# An antibody Fv against cytidine deaminase

The starting design is an antibody Fv whose VH and VL loops sit on a loop-rich face of cytidine deaminase from a Deltaproteobacteria bacterium. All structures and binding outcomes here are computed, not measured.

Target sequence: MKKIHQILFEHSKAVIQNSYSPYSRIRVGSTVITKEGVIFAGCNVENSSYGATICAERVALTKAISEGFRDFVAIGILSDRFEYIPPCGICRQFIEELSPKIDVYLFDSKGNYKKYKINRLLPYGFKIGD

Starting design: VH: EVQLQQSGPELVKPGASVKMSCKASGYKKTSLALHWNKQSHGKSLEWIGYIRVEVDDPGYNHKFKGKATLTVDKSSSTAYMDVRTLTSEDSAVYYCGRLHRGVIAYWGQGTTLTVSS VL: DVLMTQTPLSLPVSLGDQASISCRSSQTLLDDKGENRLEWYLQKPGQSPKLLIYKASNRFSGVPDRFSGSGSGTDFTLKISRVEAEDLGVYYCFQDLDDRYTFGGGTKLEIK

The two are predicted to dock like this:
């Protein structure tokens, strides 16, 4: 059996290569684990109208919600460019609404991590288009 | 349909340990989270802990931490509970239960443990 | 820890009667999404528990419509509109809010 952080990192690393990020050229992978132990991974899908961009975290969560899951244990976030990248303000709000007590794992490229509760990731946003 | 088959009754002496099992059968064996509960004769149920097949993150009721140990064999979809340093207080029926959409919806038949000199 | 108090401890009835069982928690069971994290189980003699009601008011698959759950926050009620012989046993409320899980003490439904 693997630890939560290992599972989150491995799945995020695998999904990140599918990122659609032609504008920022920043690839992000994210993985969520449900209370039942089911794993969902997602990558960022950018749009030239950047308000239409869907963050990796939201892709992972929307996949889980669409399959009927409502209870989440942990979510991991990995970027190919930035180490320990926090979720942006939209994703923080999205995560917090669906799972206010979720553990958030922010990874570096080697699988080292920083762990936070979602409410500790205060309004520090990632700004697409800078 | 999900089915949970627990190991048979155990009669053990004080001070010993026992390992009981809960085998899940059903459609999607890779997605298994099991909760364990204790029921002493004539008493209410008491939650012991949970374990997941894919993830090494078991959780325990503080009352049972150090007393019960939860493990899983992924290849057989079998969860195990070891109860150590047995006393008469450990005599009970032990149930495993499986989550469905966040709630314990399916229960095994129970394993009766009797600790007697 | 969340304390779960059931009343009455024993509820004698005649077949066909309405039965009402209360469960009170020491703190709110509303989660941050507005759902009450309370279940009701029936344990018939010699059997494992069976899920009746989840999230306070939702009947589980196969549960007869004579069973209904109501309440919110700290006070919850299970009602049986017309008791049948197969309804006899011990009823437990159960909270699953957060990582702490607590059963009520049980209410025995039995024949007068």
């Amino acid at each position: 059996m693997k630890k939560i952080h290992q599972i989150l990192f491995e799945h995020s690393k695998a999904v990140i290569q599918n990122s659609y990020s032609p504008y920022s050229r920043i690839r992000v992978g994210s993985t969520v684990i449900t209370k039942e132990g089911v794993i969902f991974a997602g990558c960022n899908v950018e749009n030239s109208s950047y308000g239409a961009t869907i963050c990796a975290e939201r892709v992972a969560l929307t996949k889980a919600i669409s399959e009927g899951f409502r209870d989440f244990v942990a979510i991991g976030i990995l970027s190919d460019r930035f180490e320990y990248i926090p979720p942006c303000g939209i994703c923080r709000q999205f995560i917090e609404e669906l799972s206010p007590k979720i553990d958030v794992y922010l990874f570096d490229s080697k699988g080292n991590y920083k762990k936070y509760k979602i409410n500790r990731l205060l309004p520090y946003g990632f700004k697409i288009g800078d | 349909e999900v089915q949970l088959q627990q190991s048979g009754p155990e009669l053990v002496k004080p001070g010993a340990s026992v390992k009981m099992s809960c085998k899940a059968s059903g459609y999607k064996k890779t997605s298994l989270a099991l909760h364990w509960n204790k029921q002493s004769h004539g008493k209410s149920l008491e939650w012991i802990g949970y374990i997941r097949v894919e993830v090494d993150d078991p959780g325990y009721n503080h009352k049972f931490k150090g007393k019960a140990t939860l493990t899983v064999d992924k290849s057989s979809s079998t969860a195990y509970m070891d109860v150590r340093t047995l006393t008469s207080e450990d005599s009970a029926v032990y149930y495993c239960g499986r989550l469905h959409r966040g709630v314990i919806a399916y229960w095994g038949q129970g394993t009766t443990l009797t600790v007697s000199s | 820890d969340v304390l779960m108090t059931q009343t009455p401890l024993s509820l004698p009835v005649s077949l066909g009667d309405q039965a009402s069982i209360s469960c009170r928690s020491s703190q709110t069971l509303l989660d941050d999404k507005g759902e009450n994290r309370l279940e009701w189980y029936l344990q018939k003699p010699g059997q494992s528990p069976k899920l009746l009601i989840y999230k306070a008011s939702n009947r589980f698959s196969g549960v007869p419509d004579r069973f209904s759950g109501s309440g919110s926050g700290t006070d919850f009620t299970l009602k049986i509109s017309r008791v049948e012989a197969e309804d006899l046993g011990v009823y437990y409320c159960f909270q699953d809010l957060d990582d702490r899980y607590t059963f009520g003490g049980g209410t025995k439904l039995e024949i007068k």

Numbering is sequential along each chain, and residues without a VH or VL label belong to the target. CDR-H2 lies against the N-terminus, from M1 to I7. CDR-H3 meets the K35–E36 loop, while the VL loops reach D71, P100 and K101.

## CDR-H1 and its surroundings

Is VH T30R worth pursuing for predicted binding? The threonine has no steady target contact.

Result: Yes, it is predicted to bind better and is kept. The arginine lies against V38 and forms a salt bridge with E67, probably because it has the length and charge that threonine lacks.

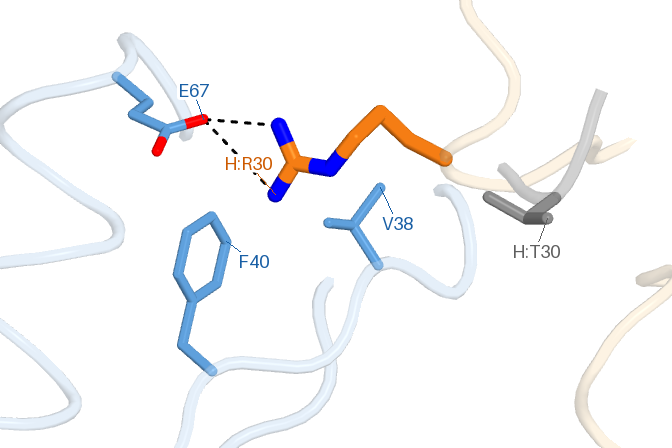
VH T30R near V38, F40 and E67, with the old side chain gray, the new one orange and target residues blue. Each close-up shows one of several predicted models, with close polar atoms joined by dashes; the text goes by what most predictions agree on, which may be fewer bonds.

Does modelled binding survive VH L32P, VH D56I and VL D32N intact? VH L32 grazes E36, VH D56 rests on M1 and K3 and bonds to the K2 backbone, and VL D32 touches P100 and pairs with K101.

Result: No, predicted binding weakens. The proline settles against E36, but the isoleucine loses K3 and the asparagine loses the K101 salt bridge. Removing an acid beside K3 may contribute, though no mutation is isolated.

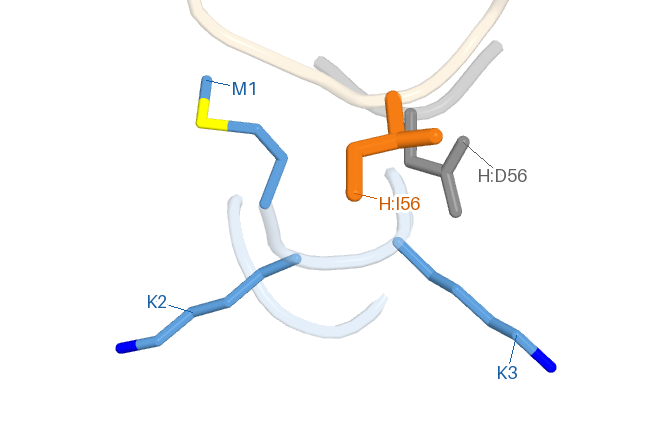
VH D56I beside M1, K2 and K3.

If we introduce VH L32N alone, should we expect improvement? The leucine only brushes E36.

Result: No, expect no meaningful change, so it is not kept. VH N32 and VH A33 gain backbone hydrogen bonds with E36, and VL D96 pairs with K35. Extra contacts evidently do not guarantee a gain.

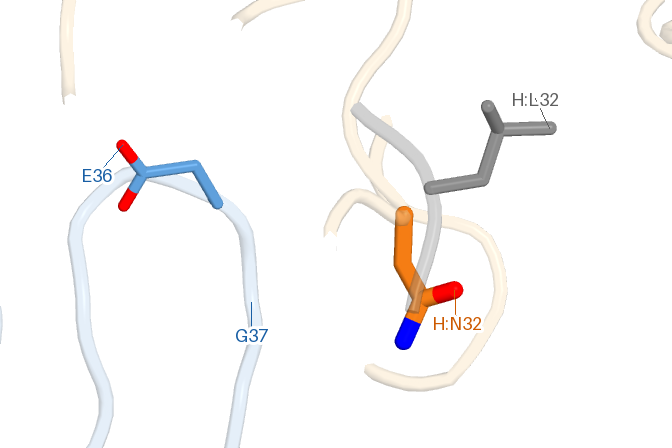
VH L32N beside E36 and G37.

## The loop around K35 and E36

What is the predicted net effect of VH L32N, VH I51V and VH G102S? VH L32 skims E36, VH I51 has no steady contact, and the VH G102 backbone bonds to K35 and E36.

Result: A net gain in predicted binding, and all three carry forward. The serine keeps those bonds and adds a hydrogen bond to D71, the asparagine meets E36 and G37, and the valine stays clear. Since VH L32N alone is neutral, the serine's hydroxyl is a plausible contributor, though unproven.

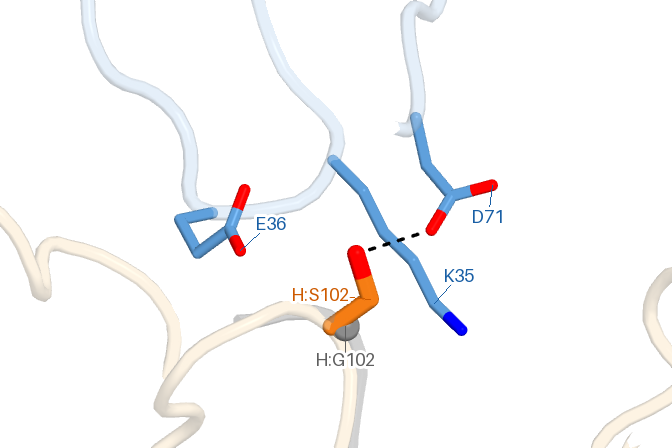
VH G102S with K35, E36 and D71.

Are VH N32Y, VH R52M and VL D96Y together predicted to improve on the best design so far? VH N32 contacts E36 and G37, VH R52 hydrogen-bonds to the K35 backbone, and VL D96 barely reaches K35.

Result: No, a predicted step backward. VH Y32 keeps only the E36 backbone bond, and VL Y96 makes no steady contact. The methionine touches K35 and G37 but cannot donate arginine's hydrogen bond, which may explain part of the decline.

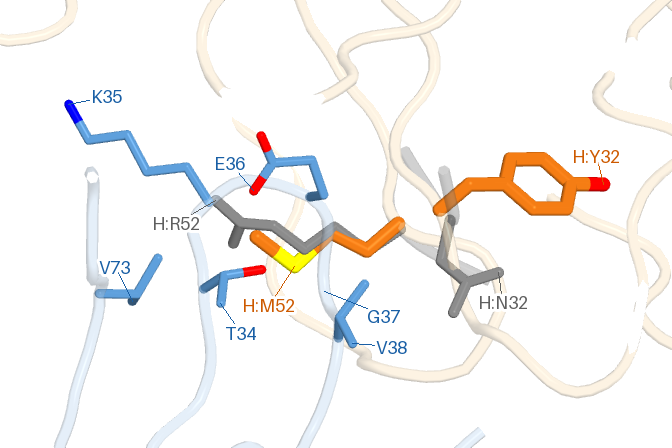
VH R52M and VH N32Y near K35, E36 and G37.

## CDR-L1 and the target's N-terminus

Is VL D32G with VL Y101N worth pursuing for predicted binding? The aspartate touches P100 and pairs with K101, while the tyrosine grazes K35.

Result: Yes, it is predicted to bind better, and both stay. The glycine only brushes P100 and K127, and the asparagine has no steady contact, so contacts do not explain the gain. This K101 salt bridge appears dispensable.

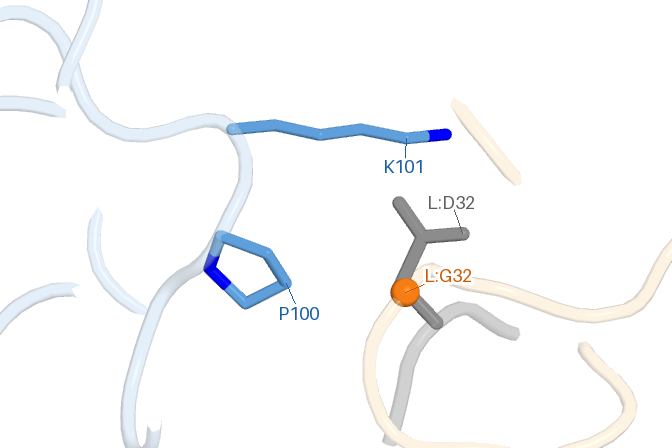
VL D32G near P100 and K101.

Does modelled binding survive VH S31G, VH V53I and VH D56E intact? VH S31 skims E36 and VH V53 skims M1. VH D56 contacts M1, K2 and K3, now with a salt bridge to K3.

Result: Yes, predicted binding is about the same, and none is adopted. The glycine and isoleucine stay peripheral. The glutamate keeps the packing and backbone bond without the salt bridge, and VH R30 loses its pairing with E67. Either acid seems acceptable at VH 56.

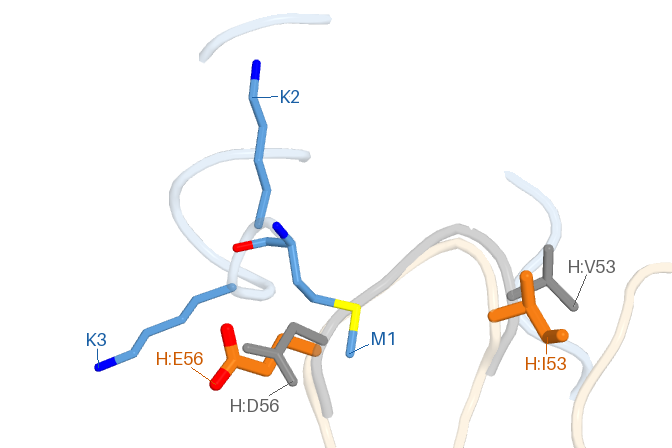
VH D56E and VH V53I near M1, K2 and K3.

If we introduce VH R52W, VH E54W and VL R37H, should we expect improvement? VH R52 bonds to K35 and touches G37, VH E54 brushes M1, I7, G37 and I39, and VL R37 pairs with D71 near the like-charged K35.

Result: No, expect a steep decline. VH W52 packs against I4, I33, G37 and V73, while VH W54 and VL H37 make only glancing contact. Added hydrophobic surface apparently cannot make up for the arginines' lost polar bonds.

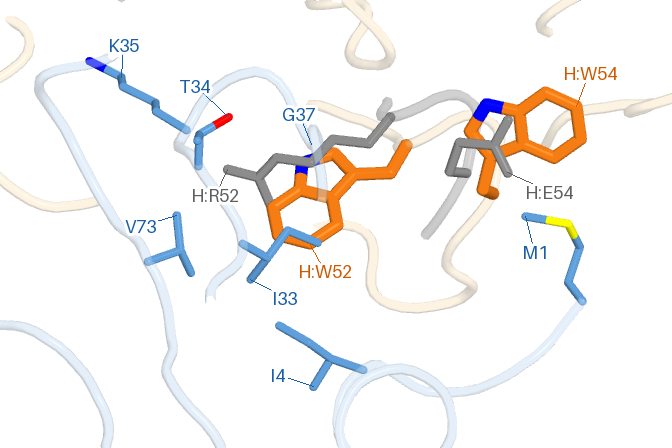
VH R52W and VH E54W among M1, I4, I33, K35, G37 and V73.

What is the predicted net effect of VH R30N, VH D56R and VH D57N? VH R30 holds E67 and F69, VH D56 meets M1 and K2 and pairs with K3, and VH D57 rests on I4.

Result: A large net loss in predicted binding. VH N30 merely grazes V38 and VH R56 loses K3, while VH N57 keeps I4. Giving up the E67 pairing and placing a positive charge beside lysines are both plausible causes.

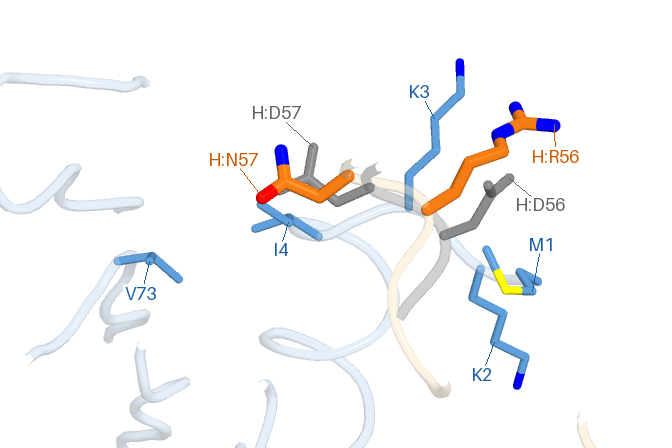
VH D56R and VH D57N beside M1, K2, K3 and I4.

Are VH S31N, VH R52T and VL K33L predicted to improve on the best design so far? VH S31 skims E36 and VH R52 holds K35 and G37. VL K33 bonds to the R70 and L98 backbones, pairs with D71 and touches P100.

Result: No, a large predicted step backward, with no reliable pose from which to read contacts. Leucine cannot make lysine's polar bonds and threonine lacks arginine's reach, so either could be responsible.

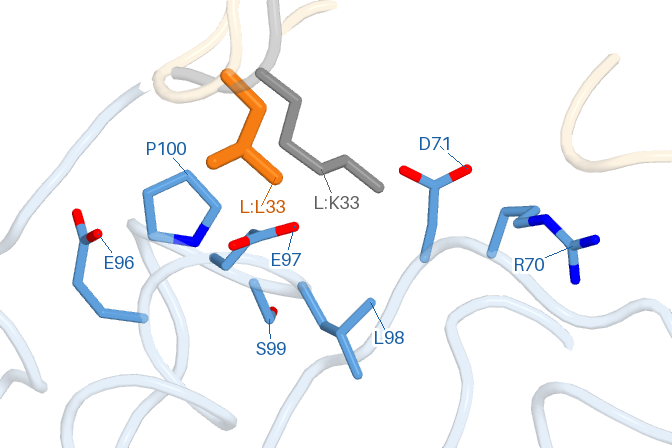
VL K33L laid onto the earlier design's pose, near R70, D71, L98 and P100.

## The rim and the charged contacts

Is the combination of VH S31K, VH V53M and VL E35I worth pursuing for predicted binding? The serine grazes E36, the valine grazes M1, and the glutamate has no steady contact.

Result: Yes, it is predicted to bind better, and all three carry forward. The new residues are just as peripheral. Nearby, VH R30 gains V38 and VH V55 gains I7, while VH N32 trades its E36 backbone bond for packing and loses G37. These shifts offer no clear explanation.

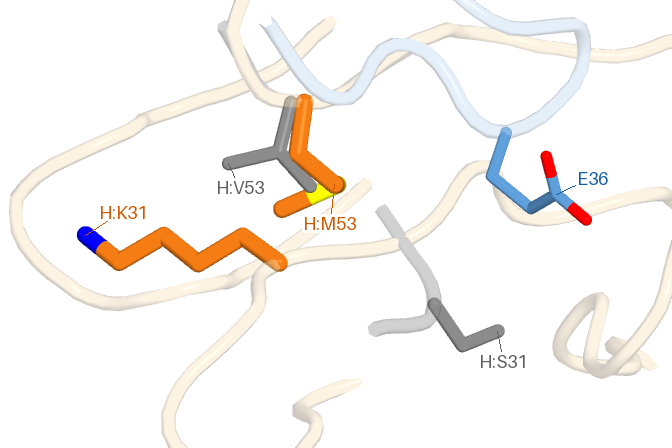
VH V53M and VH S31K, with E36 drawn.

Does modelled binding survive VH D56N, VH D57N and VL D96E intact? VH D56 contacts M1 through K3, VH D57 touches I4, and VL D96 now pairs with K35.

Result: No, predicted binding weakens sharply, and the model cannot place the Fv with confidence. Neutralizing acids near the lysine-rich N-terminus may be costly, though the longer VL side chain could also matter.

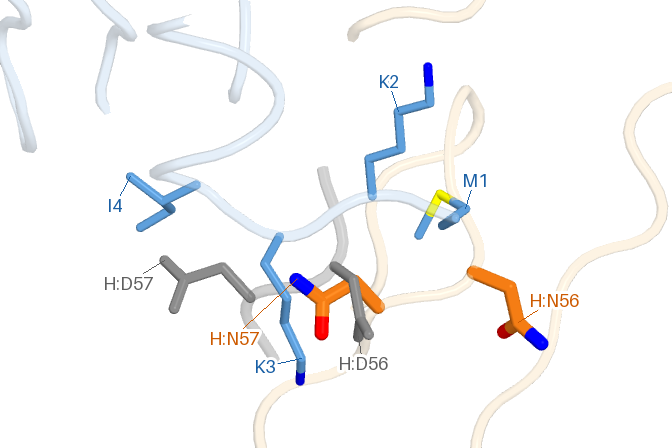
VH D56N and VH D57N laid onto the earlier design's pose, beside M1, K2, K3 and I4.

If we introduce VH R52H and VL D96G, should we expect improvement? The arginine bonds to the K35 backbone and touches G37, and the aspartate pairs with the K35 side chain.

Result: No, expect a steep decline, with no dependable pose. Both mutations remove a partner of K35, suggesting that this lysine helps anchor the Fv.

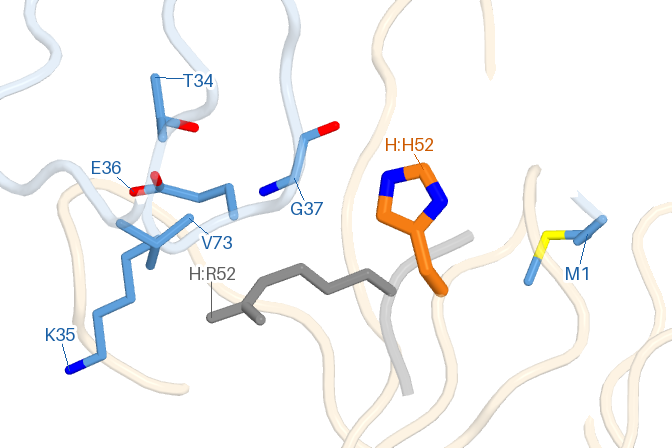
VH R52H laid onto the earlier design's pose, near K35, E36 and G37.

What is the predicted net effect of VH R30K and VH M53Y? The arginine lies on V38, F40 and F69 and pairs with E67, while the methionine brushes M1.

Result: No net effect is predicted, and neither is kept. The lysine loses F40 but retains the rest, and the tyrosine still only skims M1. A long, positive side chain seems sufficient at VH 30.

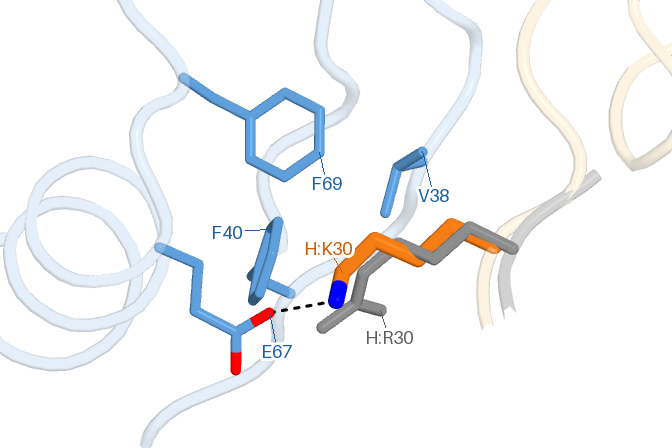
VH R30K with V38, F40, E67 and F69.

Are VH N32D, VH R52S and VL D96S predicted to improve on the best design so far? VH N32 rests on E36, while VH R52 and VL D96 both engage K35.

Result: No, a large predicted step backward, leaving the pose uncertain. The serines are probably too short to hold K35, and the new aspartate may repel E36.

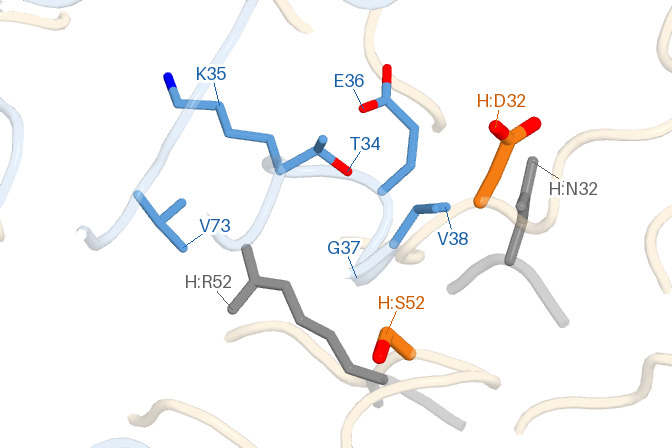
VH R52S and VH N32D near K35, E36 and G37.

Is the combination of VH E54L, VH R101Y and VL R37Y worth pursuing for predicted binding? VH E54 grazes the N-terminus, G37 and I39, VH R101 barely meets E36, and VL R37 pairs with D71.

Result: No, it is predicted to bind far worse. The leucine stays peripheral, and VH Y101 gains contacts with E36, G68 and F69. VL Y37 hydrogen-bonds to D71, but neither it nor VL K33 forms a salt bridge there, a possible cause of the drop.

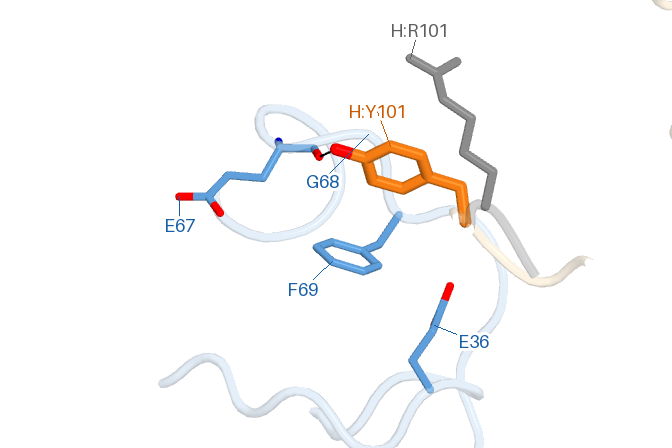
VH R101Y with E36, E67, G68 and F69.

## The whole interface

The best design overall is the one from trial 11, with a confidently modelled interface and far better predicted binding than the start. It carries VH T30R, S31K, L32N, I51V, V53M and G102S, plus VL D32G, E35I and Y101N.

Final design: VH: EVQLQQSGPELVKPGASVKMSCKASGYKKRKNALHWNKQSHGKSLEWIGYVRMEVDDPGYNHKFKGKATLTVDKSSSTAYMDVRTLTSEDSAVYYCGRLHRSVIAYWGQGTTLTVSS VL: DVLMTQTPLSLPVSLGDQASISCRSSQTLLDGKGINRLEWYLQKPGQSPKLLIYKASNRFSGVPDRFSGSGSGTDFTLKISRVEAEDLGVYYCFQDLDDRNTFGGGTKLEIK

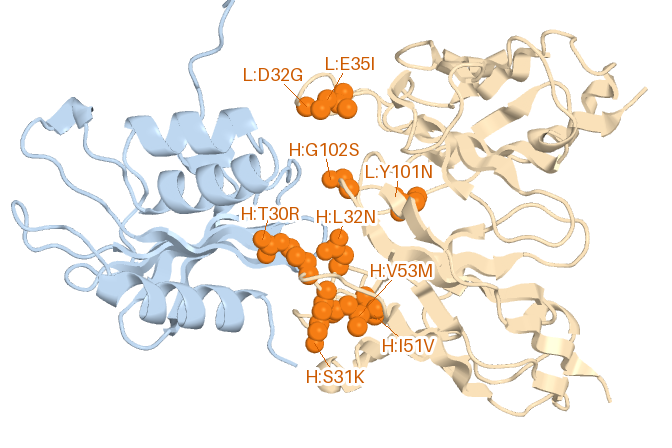
The final complex, with the target pale blue, the binder pale orange and side chains that differ from the start as orange spheres.

The predictions favor charges matched to this mixed surface. VH 30 suits arginine or lysine, reaching across V38 toward E67, and VH 56 suits an acid beside K2 and K3. K35 is best held by VH R52 at its backbone and VL D96 at its side chain. D71 suits the positive VL K33 and VL R37, along with a small hydrogen-bond donor at VH 102. Hydrophobic packing comes from VH V55 against I4, I7 and I33, and from VH L99 against K35 and E36.

VH 31 and VH 53 tolerate varied side chains, and VL 32 can do without its acid. The predictions disfavor replacing VH R52 or VL D96, removing the acid at VH 56, or trading the positive residues around D71 for neutral ones, even when new packing appears. These warnings all come from combined mutations, so each position's share remains uncertain.